# Mutating a nanobody against a molybdopterin synthase subunit

The target is the molybdopterin synthase sulfur carrier subunit of Halioglobus japonicus.

Target sequence: MIKVLFFGRVRESLDCAEQAVPFTSGLDLDALQQALIEEGGPSWGDVLTEENMIRAINHEVVDGNPELAEGDEVAFFPPVTGG

Starting nanobody, numbered sequentially and serving as the first reference: QVQLQESGGGLVQAGGSLTLSCAVSGLTSSDYDAGWFRQAPGKEREFVAAILAEDDSPYYTDSVKGRFTISRDNAKNTVFLQMNSLKPEDTAVYYCAADDDPGSGGIFTEEGYNYWGQGTQVTVSS

Modelled complex:
């Protein structure tokens, strides 16, 4: 299982602080994010496709699409924007 | 009046260690997200580490992974940055920052923080 955390406006917009996603071999961060959107539906898609979403894996900010491992923790933070 | 006071900076040889402290007054312990930023000469200020008020969860920039540790002593209302295996490229003025709207999620950029210390110089010699 992958533990997924949501913060700030992401947490508020989804009305969700935490969710679990099954781990499968070869799962990467982008695929995880897409799985969350498919499970949550259009409103999750609107929130999670926001440009420049900040993503962290195991307490480290990432800027690529790394593969995940069983037991990983993934966090989504809102981007900082002017508006 | 909120005040952040950094200390612990100095000159250290490459491979050495240094502990920075940030004494916070005017905010209740655990009611703010805290962060460390640094600014090297001629560069923009960049994110180093943050610690969340919610559960003391730390987050780090990639370049300090495994070398720096952020922590908080709630009894002393003090935030620490333990810096190990220091490199010349870690040379910078280090700033402590606090966001008194914890959980906002804006911990990775300057704009996410309302309060700033004056900075402390860290110089790593080769």
């Amino acid at each position: 299982m992958i533990k997924v955390l949501f913060f700030g406006r992401v947490r508020e917009s989804l009305d969700c602080a935490e969710q679990a996603v099954p781990f499968t071999s070869g799962l990467d961060l982008d695929a995880l994010q897409q799985a969350l959107i498919e499970e949550g539906g259009p409103s999750w898609g609107d929130v999670l496709t926001e440009e420049n979403m900040i993503r962290a894996i195991n307490h480290e900010v990432v800027d690529g699409n790394p593969e995940l491992a069983e037991g990983d923790e993934v966090a989504f933070f809102p981007p900082v924007t002017g508006g | 009046q909120v005040q952040l006071q950094e200390s612990g900076g100095g000159l250290v040889q490459a491979g050495g260690s240094l502990t920075l402290s940030c004494a916070v007054s005017g905010l209740t312990s655990s009611d703010y997200d805290a962060g460390w930023f640094r600014q090297a000469p001629g560069k923009e200020r960049e994110f180093v580490a943050a610690i969340l008020a919610e559960d003391d969860s730390p987050y780090y920039t990639d370049s300090v992974k495994g070398r720096f540790t952020i922590s908080r002593d709630n009894a002393k209302n003090t935030v620490f940055l333990q810096m190990n295996s220091l490199k010349p490229e870690d040379t910078a003025v280090y700033y402590c920052a606090a966001d008194d709207d914890p959980g906002s999620g804006g911990i990775f950029t300057e704009e996410g923080y309302n309060y700033w210390g004056q900075g402390t110089q860290v110089t790593v010699s080769s």

The structures and binding effects here, however plausible, are computed rather than measured.

## 1. S57F

Problem: The binder's Ser57, in CDR2, grazes target His59. Is S57F predicted to be affinity-enhancing, affinity-reducing or affinity-neutral?

Solution: Affinity-reducing, as modelled. No reliable bound arrangement emerges, perhaps because a phenyl ring needs more room than serine leaves.

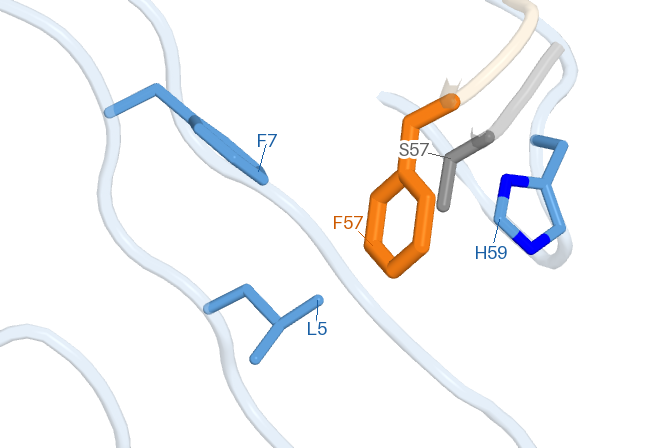
S57F near target Leu5, Phe7 and His59, with the old side chain gray, the new one orange and target residues blue. Only one of the repeated predictions is pictured each time, with dashes for its possible hydrogen bonds; only those that persist from model to model count as bonds in the text.

## 2. P58V

Problem: The backbone of the binder's Pro58, in CDR2, hydrogen-bonds to target His59. Does P58V make a better predicted binder?

Solution: No, a worse one, whose placement is uncertain. Proline's rigidity may hold the backbone in position for that bond.

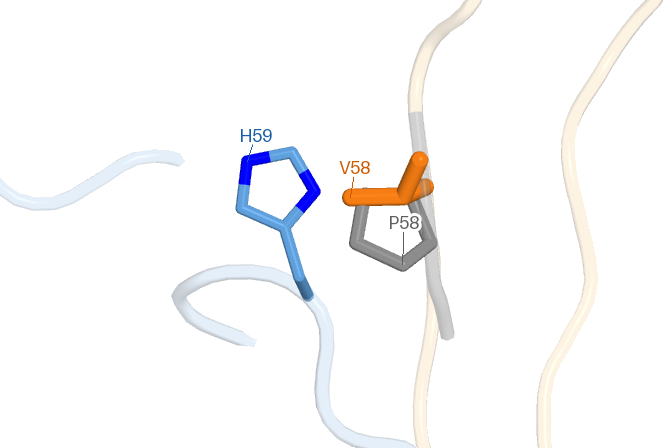
P58V beside target His59.

## 3. Y59H

Problem: The binder's Tyr59, in CDR2, rests against target Ala56, His59, Ala75 and Phe77. What is the predicted binding outcome of Y59H?

Solution: A reduction, with no dependable docking. A smaller, more polar ring probably covers this largely nonpolar patch less well.

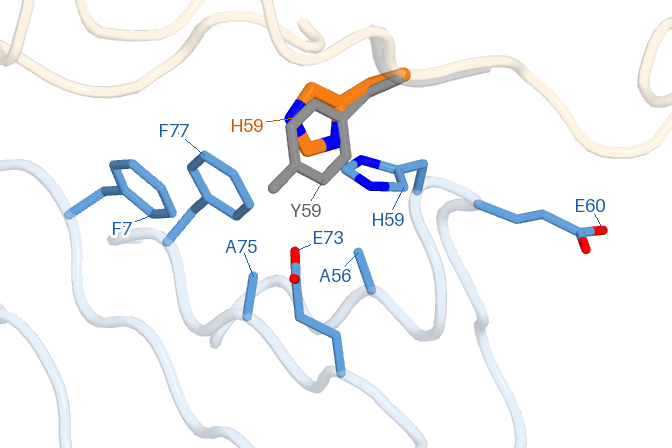
Y59H overlaid on the reference pose, near target Phe7, Ala56, His59, Ala75 and Phe77.

## 4. P58F/Y59F

Problem: This candidate replaces both the binder's Pro58, bonded to target His59, and Tyr59, which covers the patch around target Phe77. Is predicted binding gained or reduced?

Solution: Reduced, and the complex is poorly defined. Losing either proline's rigidity or tyrosine's hydroxyl could be responsible.

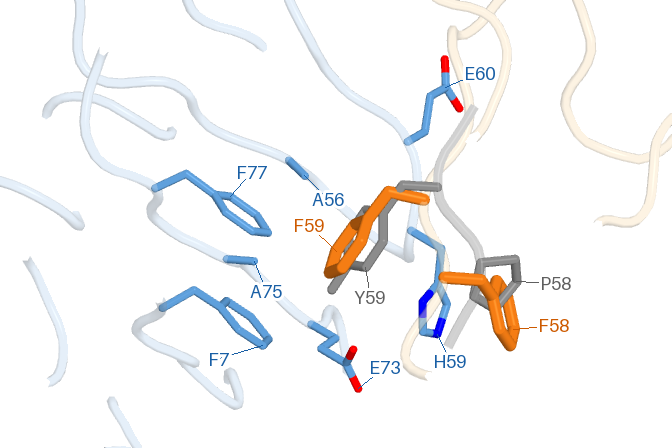
P58F/Y59F near target Ala56, His59, Ala75 and Phe77.

## 5. P58F

Problem: Would P58F alone, at the binder's backbone link to target His59, strengthen the modelled grip?

Solution: No, it weakens it, leaving no trustworthy pose. As with valine, losing proline is the likely cause. This mutation could account for the previous result, so Y59F remains unjudged.

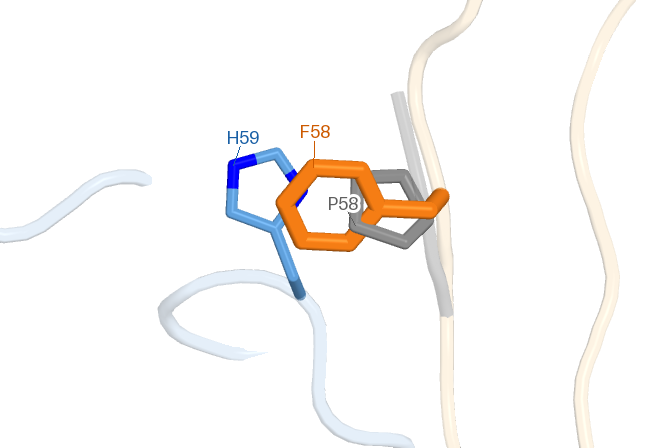
P58F beside target His59.

## 6. E111I

Problem: The binder's Glu111, in CDR3, lies against target Val80. E111I would impair predicted recognition of the target. True?

Solution: Not true; computed recognition stays about steady, and the reference stands. Isoleucine also touches Val80, suggesting that this contact needs no charge and gains little from extra hydrophobicity.

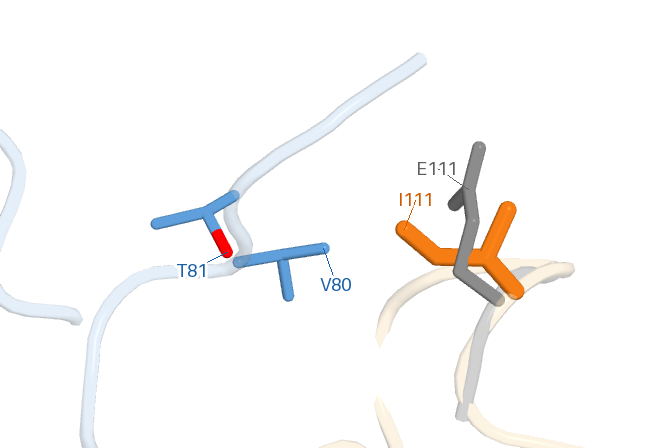
E111I near target Val80 and Thr81.

## 7. L52Y

Problem: The binder's Leu52, in CDR2, leans on target Phe7. How should L52Y's predicted effect be categorised?

Solution: Affinity-reducing, with no convincing placement on the target. Tyrosine's longer, rigid side chain may fit beside Phe7 less well than leucine.

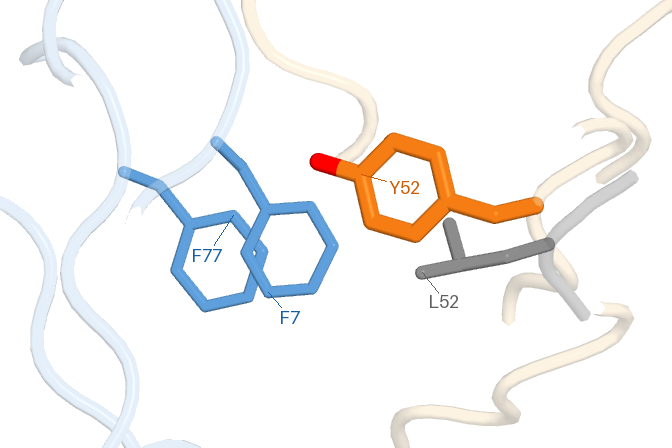
L52Y near target Phe7 and Phe77.

## 8. G105L/I107F

Problem: In the binder's CDR3, Gly105 skims target Gly8, Phe77 and Pro78, while Ile107 presses on Phe77. Does G105L/I107F make a better predicted binder?

Solution: No, a worse one, without a clear binding mode. Two enlarged side chains may crowd Phe77, though neither can be singled out.

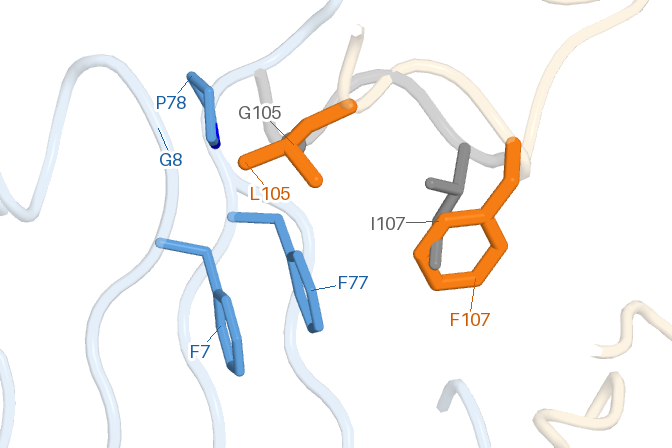
G105L/I107F near target Phe7, Gly8, Phe77 and Pro78.

## 9. Y59W

Problem: The binder's Tyr59 contacts target Ala56, His59, Ala75 and Phe77. What is the predicted binding outcome of Y59W?

Solution: An improvement, and this candidate becomes the reference. Tryptophan keeps those partners and also reaches target Phe7. Its broad ring probably buries more nonpolar surface, consistent with the smaller histidine faring worse.

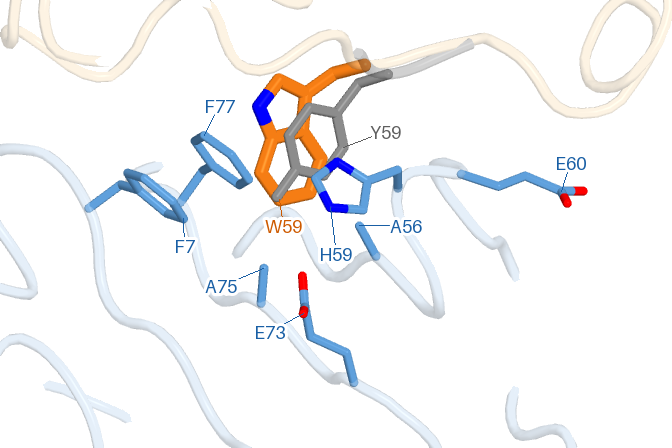
Y59W near target Phe7, Ala56, His59, Ala75 and Phe77.

## 10. G106L

Problem: The binder's Gly106, in CDR3, has no lasting contact with the target. Is predicted binding gained or reduced with G106L?

Solution: Gained, so Leu106 joins Trp59 in the reference. Leucine settles against target Pro78, whose nonpolar ring plausibly offers surface that glycine leaves unused.

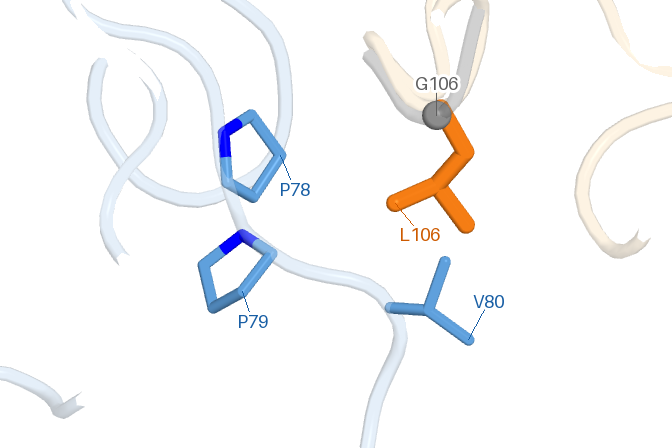
G106L near target Pro78, Pro79 and Val80.

## 11. S104T

Problem: The binder's Ser104, in CDR3, brushes target Gly8, Arg9 and Pro78. Would S104T strengthen the modelled grip?

Solution: No, predicted binding stays roughly where it was, and serine remains. Threonine makes the same faint contacts, so its extra methyl apparently finds little to cover.

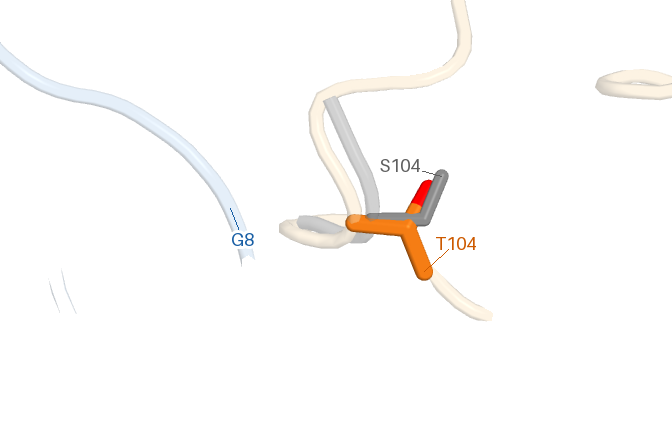
S104T beside target Gly8.

## 12. D99S/T109H

Problem: In the binder's CDR3, Asp99 makes no persistent target contact, while Thr109 meets target Val80. D99S/T109H would impair predicted recognition. True?

Solution: Not true; computed recognition improves, and both mutations enter the reference. Ser99 still lacks a steady partner and His109 still meets Val80, so the contacts neither explain the gain nor show which mutation supplies it.

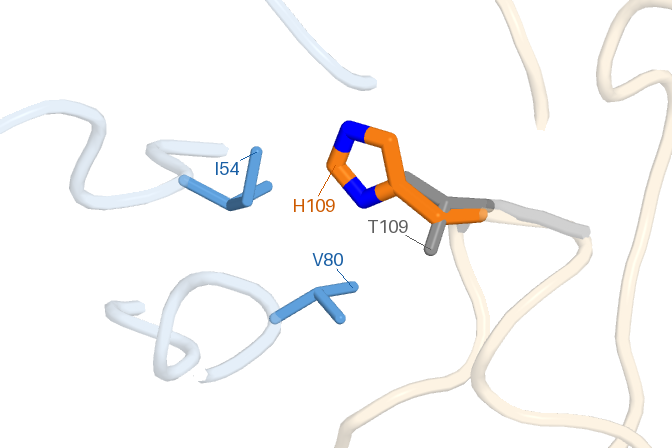
T109H, from the D99S/T109H candidate, near target Ile54 and Val80.

## 13. G105A

Problem: The binder's Gly105 lightly touches target Gly8, Phe77 and Pro78. How should G105A's predicted effect be categorised?

Solution: About affinity-neutral, so glycine stays. Alanine nestles against target Phe7 and Phe77. Elsewhere, binder Glu54 reaches Phe7, and binder Lys65 forms a salt bridge with target Glu60. A methyl seems to fit, but the added contacts bring no clear benefit.

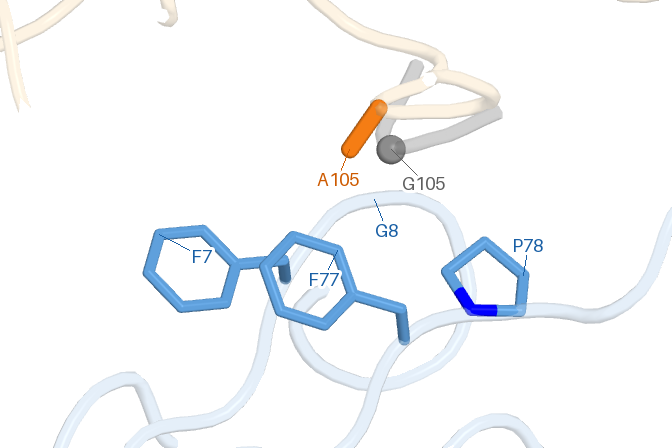
G105A near target Phe7, Gly8, Phe77 and Pro78.

## 14. N114D

Problem: The binder's Asn114, in CDR3, has no stable contact with the target. Does N114D make a better predicted binder?

Solution: No, it is much the same and is not kept. Aspartate likewise finds no partner, which probably explains the indifference, although the salt bridge between binder Lys65 and target Glu60 appears here too.

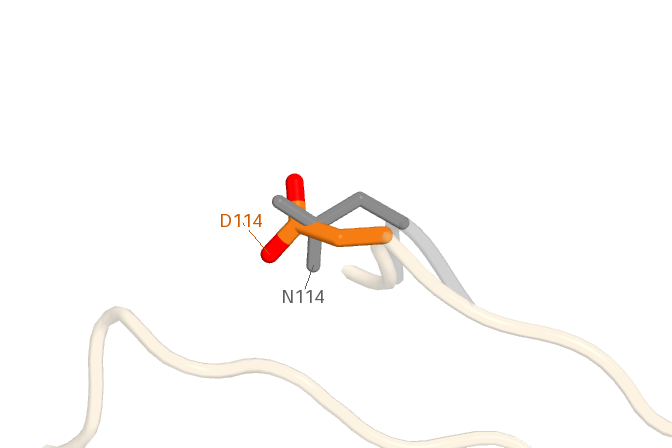
N114D, with no target residue close enough to draw.

## 15. L52Y

Problem: The binder's Leu52 still sits against target Phe7. What is the predicted binding outcome of L52Y in the current reference?

Solution: A reduction, so leucine stays. This time tyrosine is placed against Phe7, and the contacts alone do not explain the loss. Both attempts suggest that the compact aliphatic shape fits better.

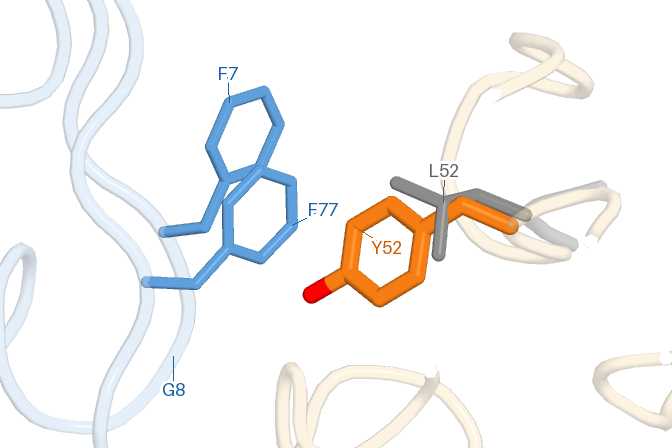
L52Y near target Phe7, Gly8 and Phe77.

## 16. G105Y/L106Y

Problem: The binder's Gly105 skirts target Gly8, Phe77 and Pro78, and Leu106 rests on Pro78. Is predicted binding gained or reduced with G105Y/L106Y?

Solution: Greatly reduced, and the reference stands. Tyr105 contacts target Phe7, Gly8 and Phe77, while Tyr106 hydrogen-bonds to target Arg9 and touches Pro78 and Val80. However, binder Ile107 loses its hold on Phe77. Together, the rings may push the loop out of a better arrangement.

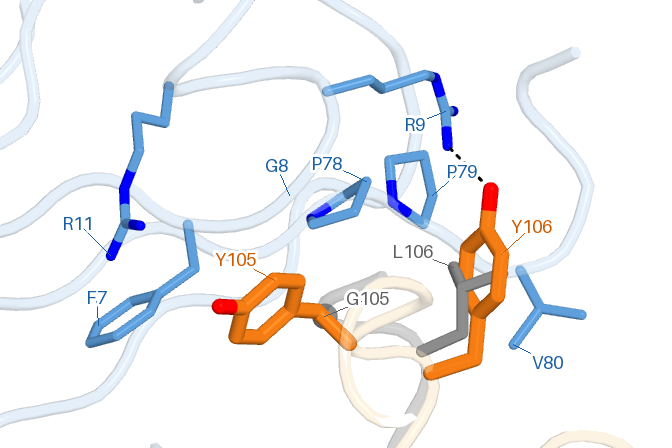
G105Y/L106Y near target Phe7, Gly8, Arg9, Pro78 and Val80.

## The resulting design

The best design carries Y59W/D99S/G106L/T109H. It is predicted to bind far better than the starting nanobody, with moderate confidence in the modelled interface.

Final sequence: QVQLQESGGGLVQAGGSLTLSCAVSGLTSSDYDAGWFRQAPGKEREFVAAILAEDDSPWYTDSVKGRFTISRDNAKNTVFLQMNSLKPEDTAVYYCAASDDPGSGLIFHEEGYNYWGQGTQVTVSS

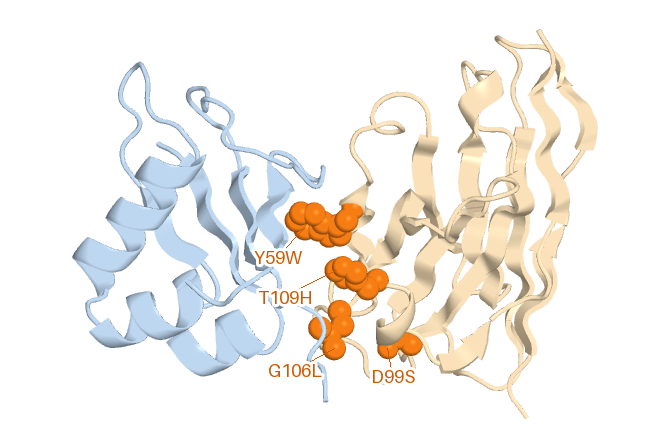
The final complex, with the target pale blue, the binder pale orange and the mutated side chains as orange spheres.

## What this target wants

The predictions favor nonpolar coverage of the target's strands around Phe7 and Phe77. On the binder, that means a broad aromatic at 59, with tryptophan the best tried, and leucine at 52. Binder Ile107 and Phe108 also cover Phe77, though neither is mutated alone.

Along the target's Pro78–Val80 loop, they favor leucine at binder position 106 and histidine at 109, the latter supported only together with Ser99. Position 111 accepts glutamate or isoleucine.

The modelled polar anchors are the backbone hydrogen bonds from binder Pro58 to target His59 and from framework Tyr60 to target His59 and Val61. Binder Glu54 adds a salt bridge to target Arg11. Of these binder residues only Pro58 is tested, and proline is preferred.

The predictions disfavor phenylalanine at binder position 57, tyrosine at 52, histidine at 59, and bulk at 105 combined with an aromatic at 106 or 107. Glycine or alanine suffices at 105, where extra contacts do not by themselves improve predicted binding.